Swapping residues in a minibinder against an AraC/XylS-type protein

The target is an HTH araC/xylS-type domain-containing protein.

Target sequence: MYDLPKIFMDSDNNHITDIVVARALEYIRSNVRKPIQVSEIAEFVSVSRRELERRFKKTLQSSIHQEIKIARVHLIKRMLLETPDSVSEIAVKLGFLENHIARYFRDVEGISPVEYRRKNLCAV

Starting binder: EPPLGLSREQFAFLYRNKDYMPPKEREDAKREMEEMIRNIRNHPEFRRLSPREQAQLEEVHELLYRVLFGGGDSPFLRALARRIRRRRQ

Predicted starting complex, target first:
């Protein structure tokens, strides 16, 4: 919870990466095991949701909601390959409501979690 | 144009590729960032910052490093955390 130096706040493109986006991404990484609301991230980084989305679009050409989804799908991928958990067990552990994990995963990967596991068999 | 730290373009490139890099390329990028962070303190513009501003800038780069390469326990991150703490004291 530190004030940022003015060189970060006043200089968008010259020498310093957007720290608000970096803090938001680290928040996502650190909280990826549960559902994450955009509002809680905006509060954490002390900007409006609109401002957070503007910065995500500028830095990553993406929305914060899409980045949350990508991060959570990457975690699902690791669990599919590194644990014996069923897709249903993964859904429970990660807080998915009902059985929506398959569509959530398919939106990012283009295939189902079962198909992904089948094609990529656990190697480690 | 030597930047004071990691540019937005460099970060965006690394972030988009972090999960797809071959292990050697990822390790090379990691070491390059560690060297840049280590050398930031020698930059003339860094040396003009107050101790509080210096700590904040180094905290920014610690954060970026954790986002790109993971936040596990490492000698590099421990040394960086100690340096940041000293500047705040």
């Amino acid at each position: 919870m530190y004030d940022l130096p003015k060189i970060f706040m006043d200089s968008d493109n010259n020498h310093i990466t957007d720290i608000v986006v970096a803090r938001a991404l680290e928040y996502i990484r650190s909280n990826v095991r549960k559902p994450i609301q955009v509002s809680e991230i905006a509060e954490f980084v002390s900007v409006s949701r609109r401002e957070l989305e503007r910065r995500f679009k500028k830095t990553l050409q993406s929305s914060i909601h899409q980045e949350i989804k990508i991060a959570r799908v990457h975690l699902i991928k690791r669990m599919l390959l590194e644990t014996p958990d069923s897709v249903s067990e993964i859904a429970v552990k990660l807080g998915f409501l009902e059985n929506h994990i398959a569509r959530y995963f398919r939106d990012v990967e283009g295939i189902s979690p079962v198909e992904y596991r089948r094609k990529n068999l656990c190697a480690v | 144009e030597p930047p004071l730290g990691l540019s937005r373009e460099q970060f965006a490139f690394l972030y988009r590729n972090k999960d797809y890099m071959p292990p050697k390329e990822r390790e090379d990028a990691k070491r390059e960032m560690e060297e840049m962070i280590r050398n930031i303190r020698n930059h003339p513009e860094f040396r003009r910052l107050s101790p509080r501003e210096q700590a904040q800038l180094e905290e920014v780069h610690e954060l970026l490093y954790r986002v790109l390469f993971g936040g596990g326990d490492s000698p590099f991150l421990r040394a960086l955390a100690r340096r940041i703490r000293r500047r705040r004291q």

Nothing here is measured; every structure and outcome is a computed prediction.

In round 1, p.Arg66Lys is likely neutral for binding, so the starting design remains the running best. Arg66, on the binder's fourth helix, only grazes target Glu26 and Arg29. In a shifted pose, lysine keeps the positive charge, rests against Glu26 and hydrogen-bonds to Arg29 through its backbone, with no evident payoff.

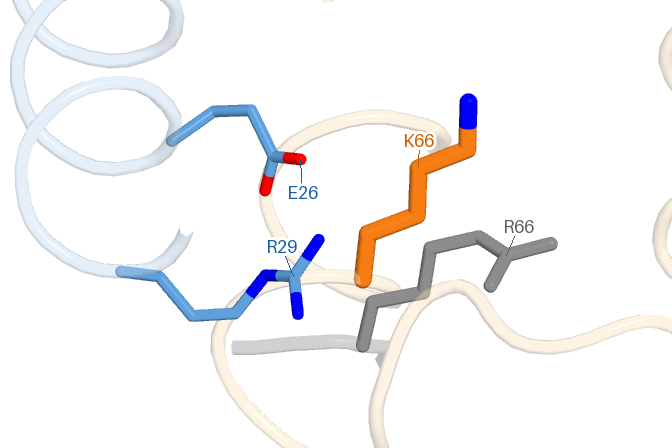
p.Arg66Lys, with the old side chain gray, the new one orange, and target Glu26 and Arg29 blue. Throughout, dashed lines are the polar contacts of just the one model drawn; the text follows the consensus of the predictions, so the two can differ.

If p.Tyr15Asn + p.Gln56His goes ahead in round 2, the running best is predicted to be by far the better binder. Binder Tyr15 lies against target Leu25 and Leu60, while Gln56 skims the target's N-terminus. The variant has no reliable pose. Small, polar asparagine may suit those leucines poorly, though histidine could share the blame.

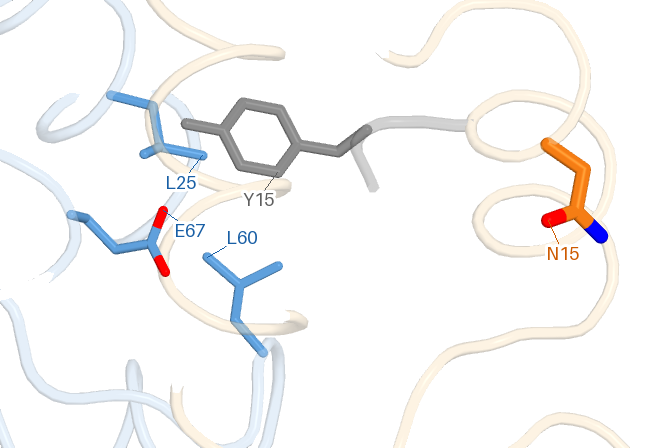
p.Tyr15Asn laid onto the earlier pose, with target Leu25, Leu60 and Glu67.

In round 3, p.Leu63Asp sharply reduces predicted binding. Leu63, on the binder's fourth helix, nestles against target Ala22, Arg23 and Glu26, and with aspartate no convincing complex emerges. The swap probably both removes a nonpolar contact and puts a negative charge beside Glu26.

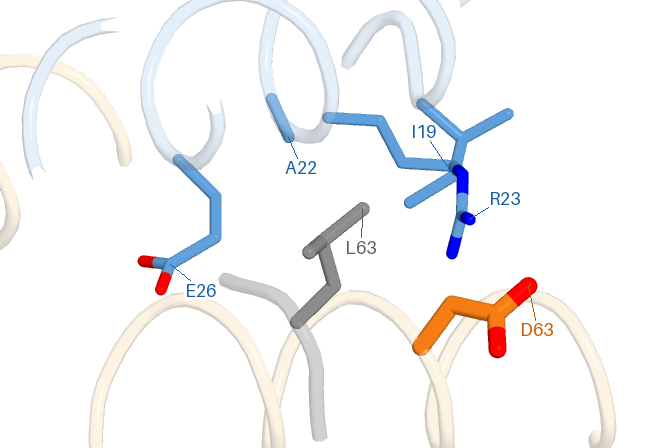
p.Leu63Asp with target Ile19, Ala22, Arg23 and Glu26.

Round 4's p.Gln56Glu + p.Leu57Lys is likely neutral for binding and is not kept. Binder position 57 trades packing against target Phe8 for a glancing touch on Thr17. As the pose shifts, binder Glu56 meets target Ile19 and binder Gln10 meets target Ile7, which may compensate.

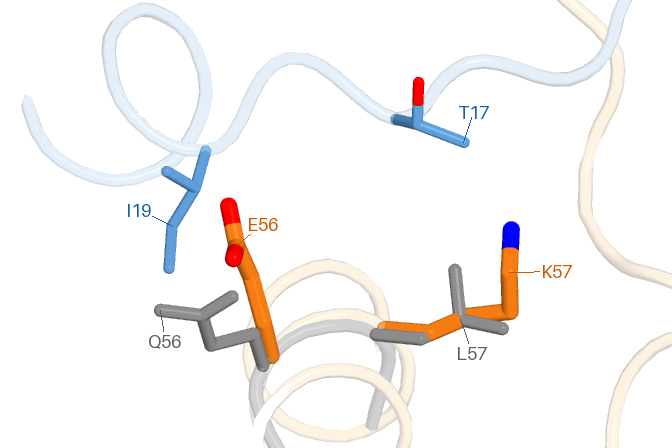
p.Gln56Glu + p.Leu57Lys near target Thr17 and Ile19, with the old binder laid onto the new pose.

With p.Ala12Pro + p.Val67Ile in round 5, the running best is expected to remain much the stronger binder. Binder Ala12 brushes target Thr59, and binder Val67 sits against target Leu25 and Glu26. The variant cannot be placed reliably. Proline may disrupt the first helix, or isoleucine may crowd a snug site.

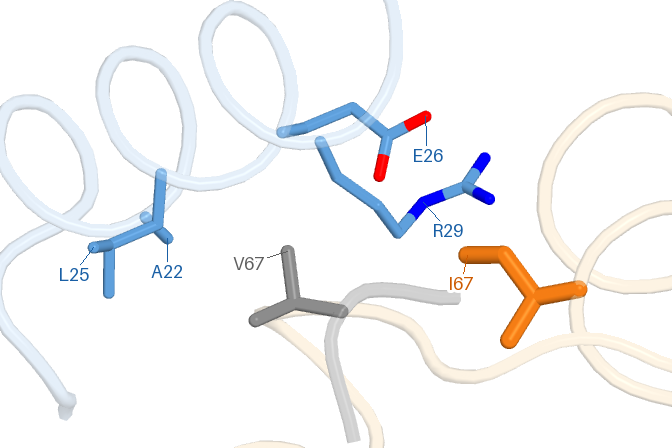
p.Val67Ile on the earlier pose, with target Ala22, Leu25, Glu26 and Arg29.

In round 6, p.Tyr15Leu + p.Arg66Met leaves predicted binding about the same and is set aside. Binder position 15 gives up target Leu25 and Leu60, while binder Met66 makes a backbone hydrogen bond to target Arg29. The shifted pose brings binder Arg8 to target Asn14, Leu60 and Gln61, but separates binder Leu57 from target Phe8. Gains and losses seem to cancel.

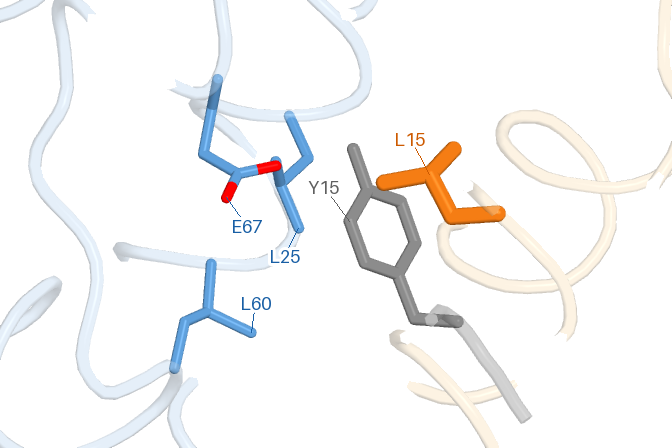
p.Tyr15Leu with target Leu25, Leu60 and Glu67.

Round 7's p.Tyr15Leu + p.Glu45Arg is likely beneficial for binding, and the variant becomes the running best. Binder Leu15 again makes only light contact, and binder Arg8 again pairs its backbone with that of target Asn14. On the binder's third helix, Glu45 has no steady partner, whereas Arg45 forms a salt bridge with target Asp10. That charge reversal plausibly helps, but neither swap is tested alone.

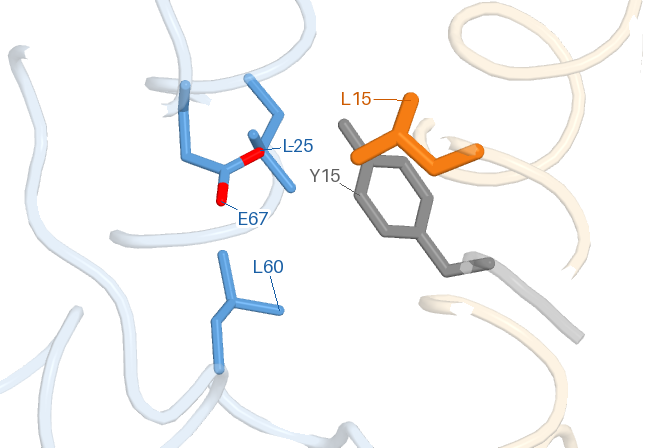
p.Tyr15Leu beside target Leu25, Leu60 and Glu67.

If p.Leu4Gln + p.Leu6His goes ahead in round 8, the running best is predicted to stay the better binder. In the binder's opening loop, position 4 has no lasting contact either way, but position 6 loses its backbone hydrogen bond with target Ile16. The pose moves, and binder Asp19 lets go of target His74 and Lys77. The more polar loop may seat less well.

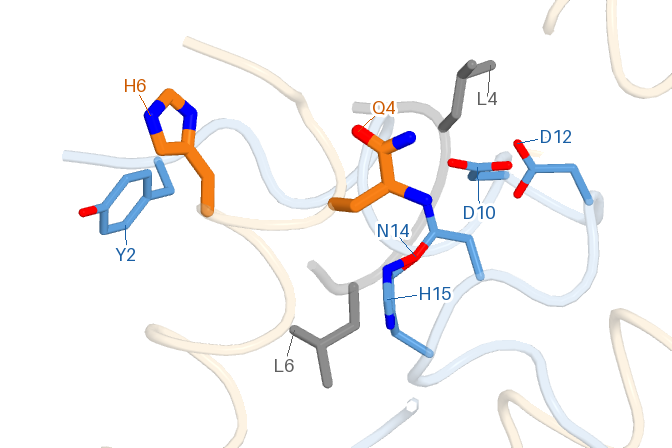
p.Leu4Gln + p.Leu6His near target Asp10, Asn14 and His15, with the old binder on the new pose.

In round 9, p.Arg45Lys + p.Phe46Arg reduces modelled binding. Binder Lys45, though still positive, misses the salt bridge to target Asp10, and position 46 has no steady partner before or after. Arginine's longer reach may matter at 45, or losing Phe46 may unsettle the binder itself.

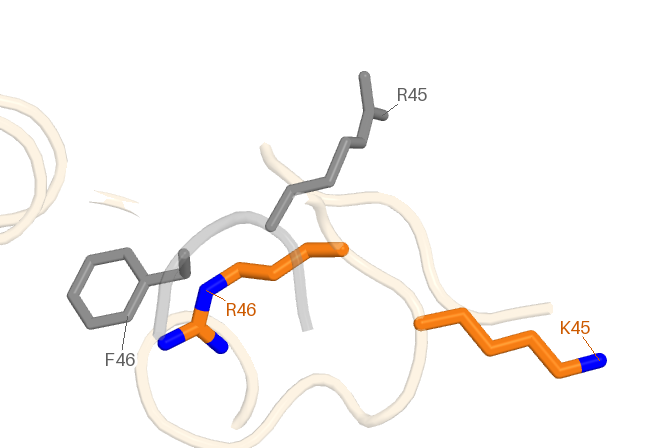
p.Arg45Lys + p.Phe46Arg, with the old binder on the new pose and no target residue near enough to draw.

Round 10's p.Leu63Trp is likely very detrimental to binding. Leucine's fit against target Ala22, Arg23 and Glu26 gives way to an uncertain pose. Since both aspartate and tryptophan fare badly, this site appears to need moderate size as well as nonpolar character.

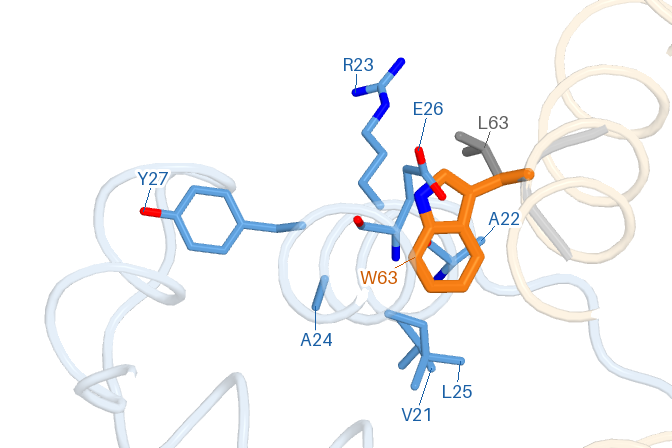
p.Leu63Trp on the earlier pose, with target Val21 through Tyr27.

With p.Glu59Met + p.Arg66Ala in round 11, the running best is expected to bind far better than the variant. Binder Glu59 touches target Ile19 and forms a salt bridge with Arg23, while binder Arg66 now engages target Glu26 and Arg29. No dependable pose survives. Removing two complementary charges is a plausible cause, though their shares cannot be separated.

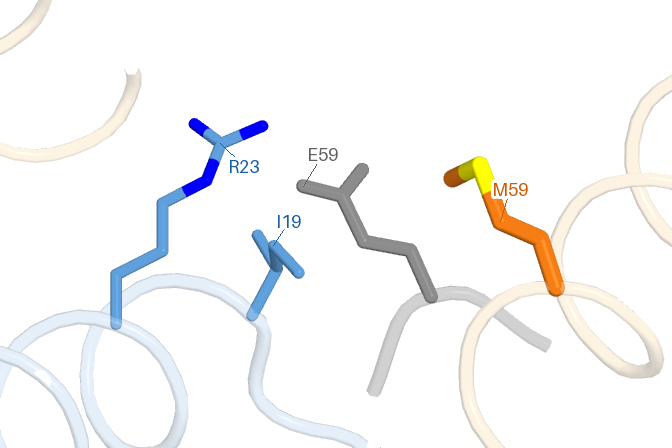
p.Glu59Met on the earlier pose, with target Ile19 and Arg23.

In round 12, p.Leu6Ile + p.Leu57Ile does not appreciably alter predicted binding and is not adopted. Binder Ile6 preserves the backbone bond with target Ile16, and binder Ile57 keeps target Thr17 but loses Phe8. Binder Phe13 picks up target Leu4. Both swaps keep size and hydrophobicity, changing only the branching.

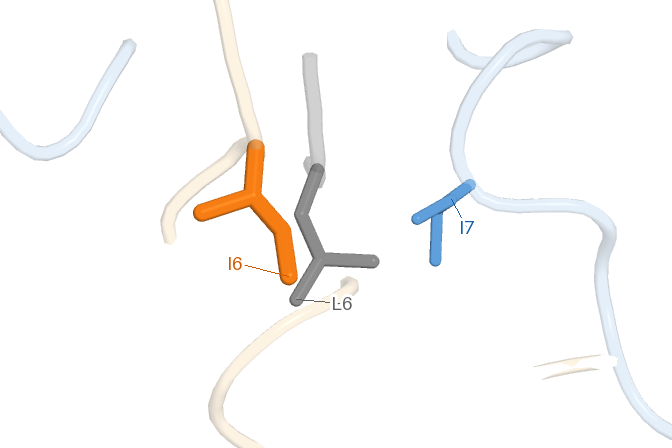
p.Leu6Ile with target Ile7.

Round 13's p.Leu4Glu + p.Val67Arg is likely to harm binding severely. Binder Leu4 has no steady contact, whereas binder Val67 leans on target Leu25 and Glu26, and the variant's placement is unreliable. I suspect long, charged arginine fits valine's site badly, although the glutamate could contribute.

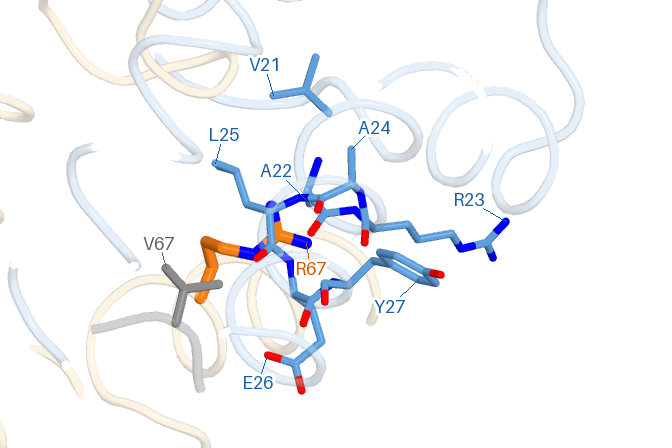
p.Val67Arg on the earlier pose, with target Val21 through Tyr27.

If p.Leu6Ile goes ahead alone in round 14, the running best is predicted to be outperformed, so this swap is kept. The backbone bond with target Ile16 persists, and binder Tyr20 replaces binder Asp19 against target Lys77. These contacts do not clearly explain the gain. The comparison does suggest that p.Leu57Ile cancels the benefit in round 12.

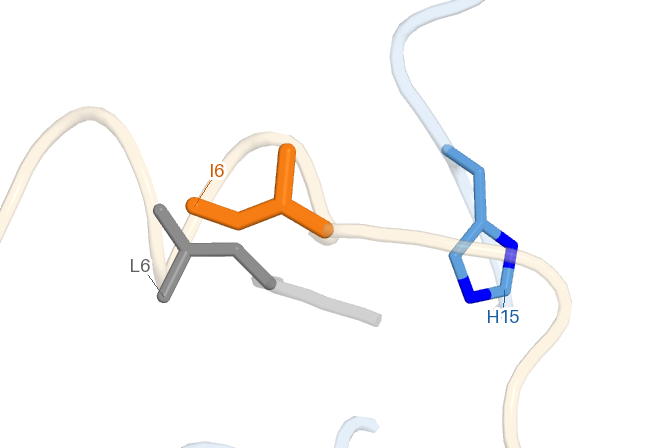
p.Leu6Ile with target His15.

In round 15, p.Met36Leu + p.Leu64Tyr greatly reduces computed binding. Binder position 36 loses a faint touch on target Phe8, and position 64 keeps target Ala22 but loses Ile16. The pose shifts, breaking backbone bonds from binder Gly5, Ile6 and Arg8 to the target's Asn14 to Ile16 loop. Bulkier tyrosine may pry that region apart, though it is not tested alone.

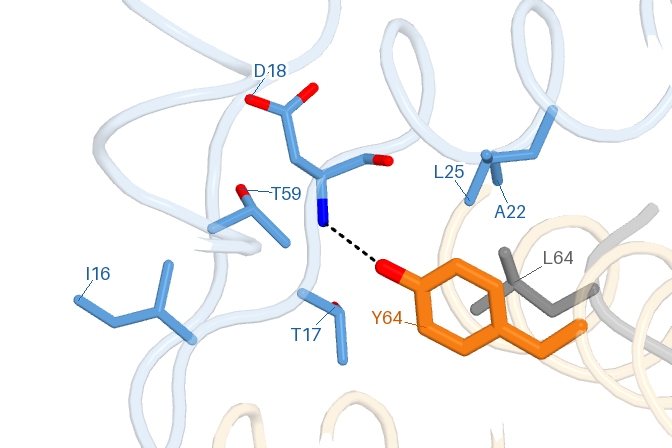
p.Leu64Tyr with target Ile16, Thr17, Ala22 and Leu25.

Round 16's p.Ile6Trp + p.Glu32Trp is likely very detrimental to binding relative to the running best. Binder Trp6 retains the backbone bond with target Ile16, and binder Trp32 grazes target Phe8 much as glutamate does. Two large rings may be hard to accommodate, but the contacts do not account for such a drop.

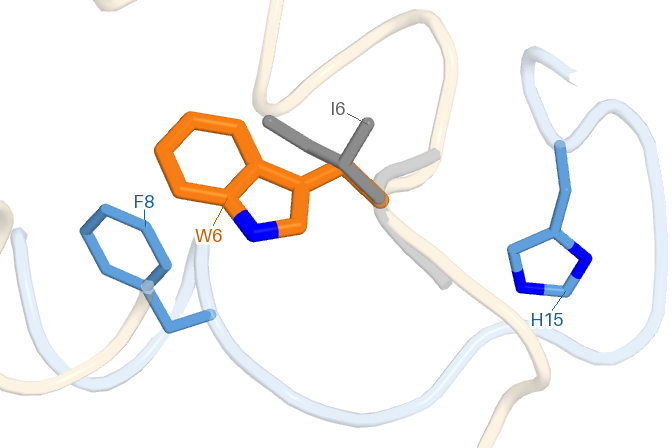
p.Ile6Trp with target Phe8 and His15.

With p.Ser7Lys + p.Ala12Leu in round 17, the running best is expected to be outperformed as a binder, and both swaps are kept. Binder Ser7 only skims target Asn14 to Ile16, whereas Lys7 rests against His15. Binder Leu12 just reaches target Leu60, where alanine has no steady contact. The longer side chains may together add enough packing to outweigh a lost hydrogen bond from binder Gly5 to target His15.

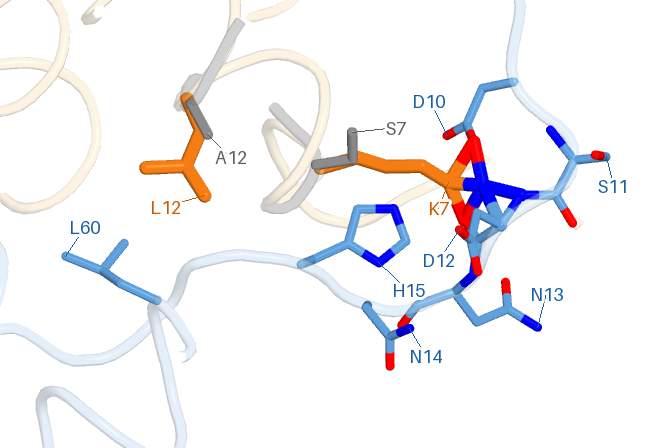
p.Ser7Lys + p.Ala12Leu with target Asp10 through His15 and Leu60.

The overall best carries p.Leu6Ile + p.Ser7Lys + p.Ala12Leu + p.Tyr15Leu + p.Glu45Arg and is predicted to bind far better than the start.

Final binder: EPPLGIKREQFLFLLRNKDYMPPKEREDAKREMEEMIRNIRNHPRFRRLSPREQAQLEEVHELLYRVLFGGGDSPFLRALARRIRRRRQ

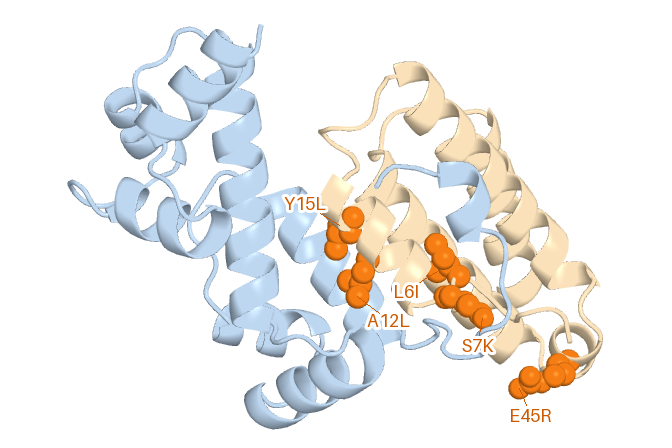
The final complex, with the target pale blue, the binder pale orange and side chains that differ from the start as orange spheres.

The predictions favor a binder that holds the target's Asn14 to Ile16 loop through the backbones of positions 6 and 8, with isoleucine at 6, Lys7 paired with Leu12, and aromatic Phe11 covering target Ile16, Leu25 and Leu60. On the binder's fourth helix, they favor modest aliphatic side chains, Val60, Leu63, Leu64 and Val67, against the target surface around Ala22.

Complementary charges round out the modelled interface: binder Glu59 with target Arg23, binder Arg16 with target Glu67, and binder Asp19 with target Arg78. Binder Arg45 with Leu15 is also favored, although its salt bridge is not among the final contacts.

The clearest things to avoid are aspartate or tryptophan at binder position 63. On the less direct evidence of paired swaps, the predictions also disfavor enlarging positions 64 or 67, placing a ring at 6, putting proline at 12 or asparagine at 15, and stripping the charges from 59 and 66 together.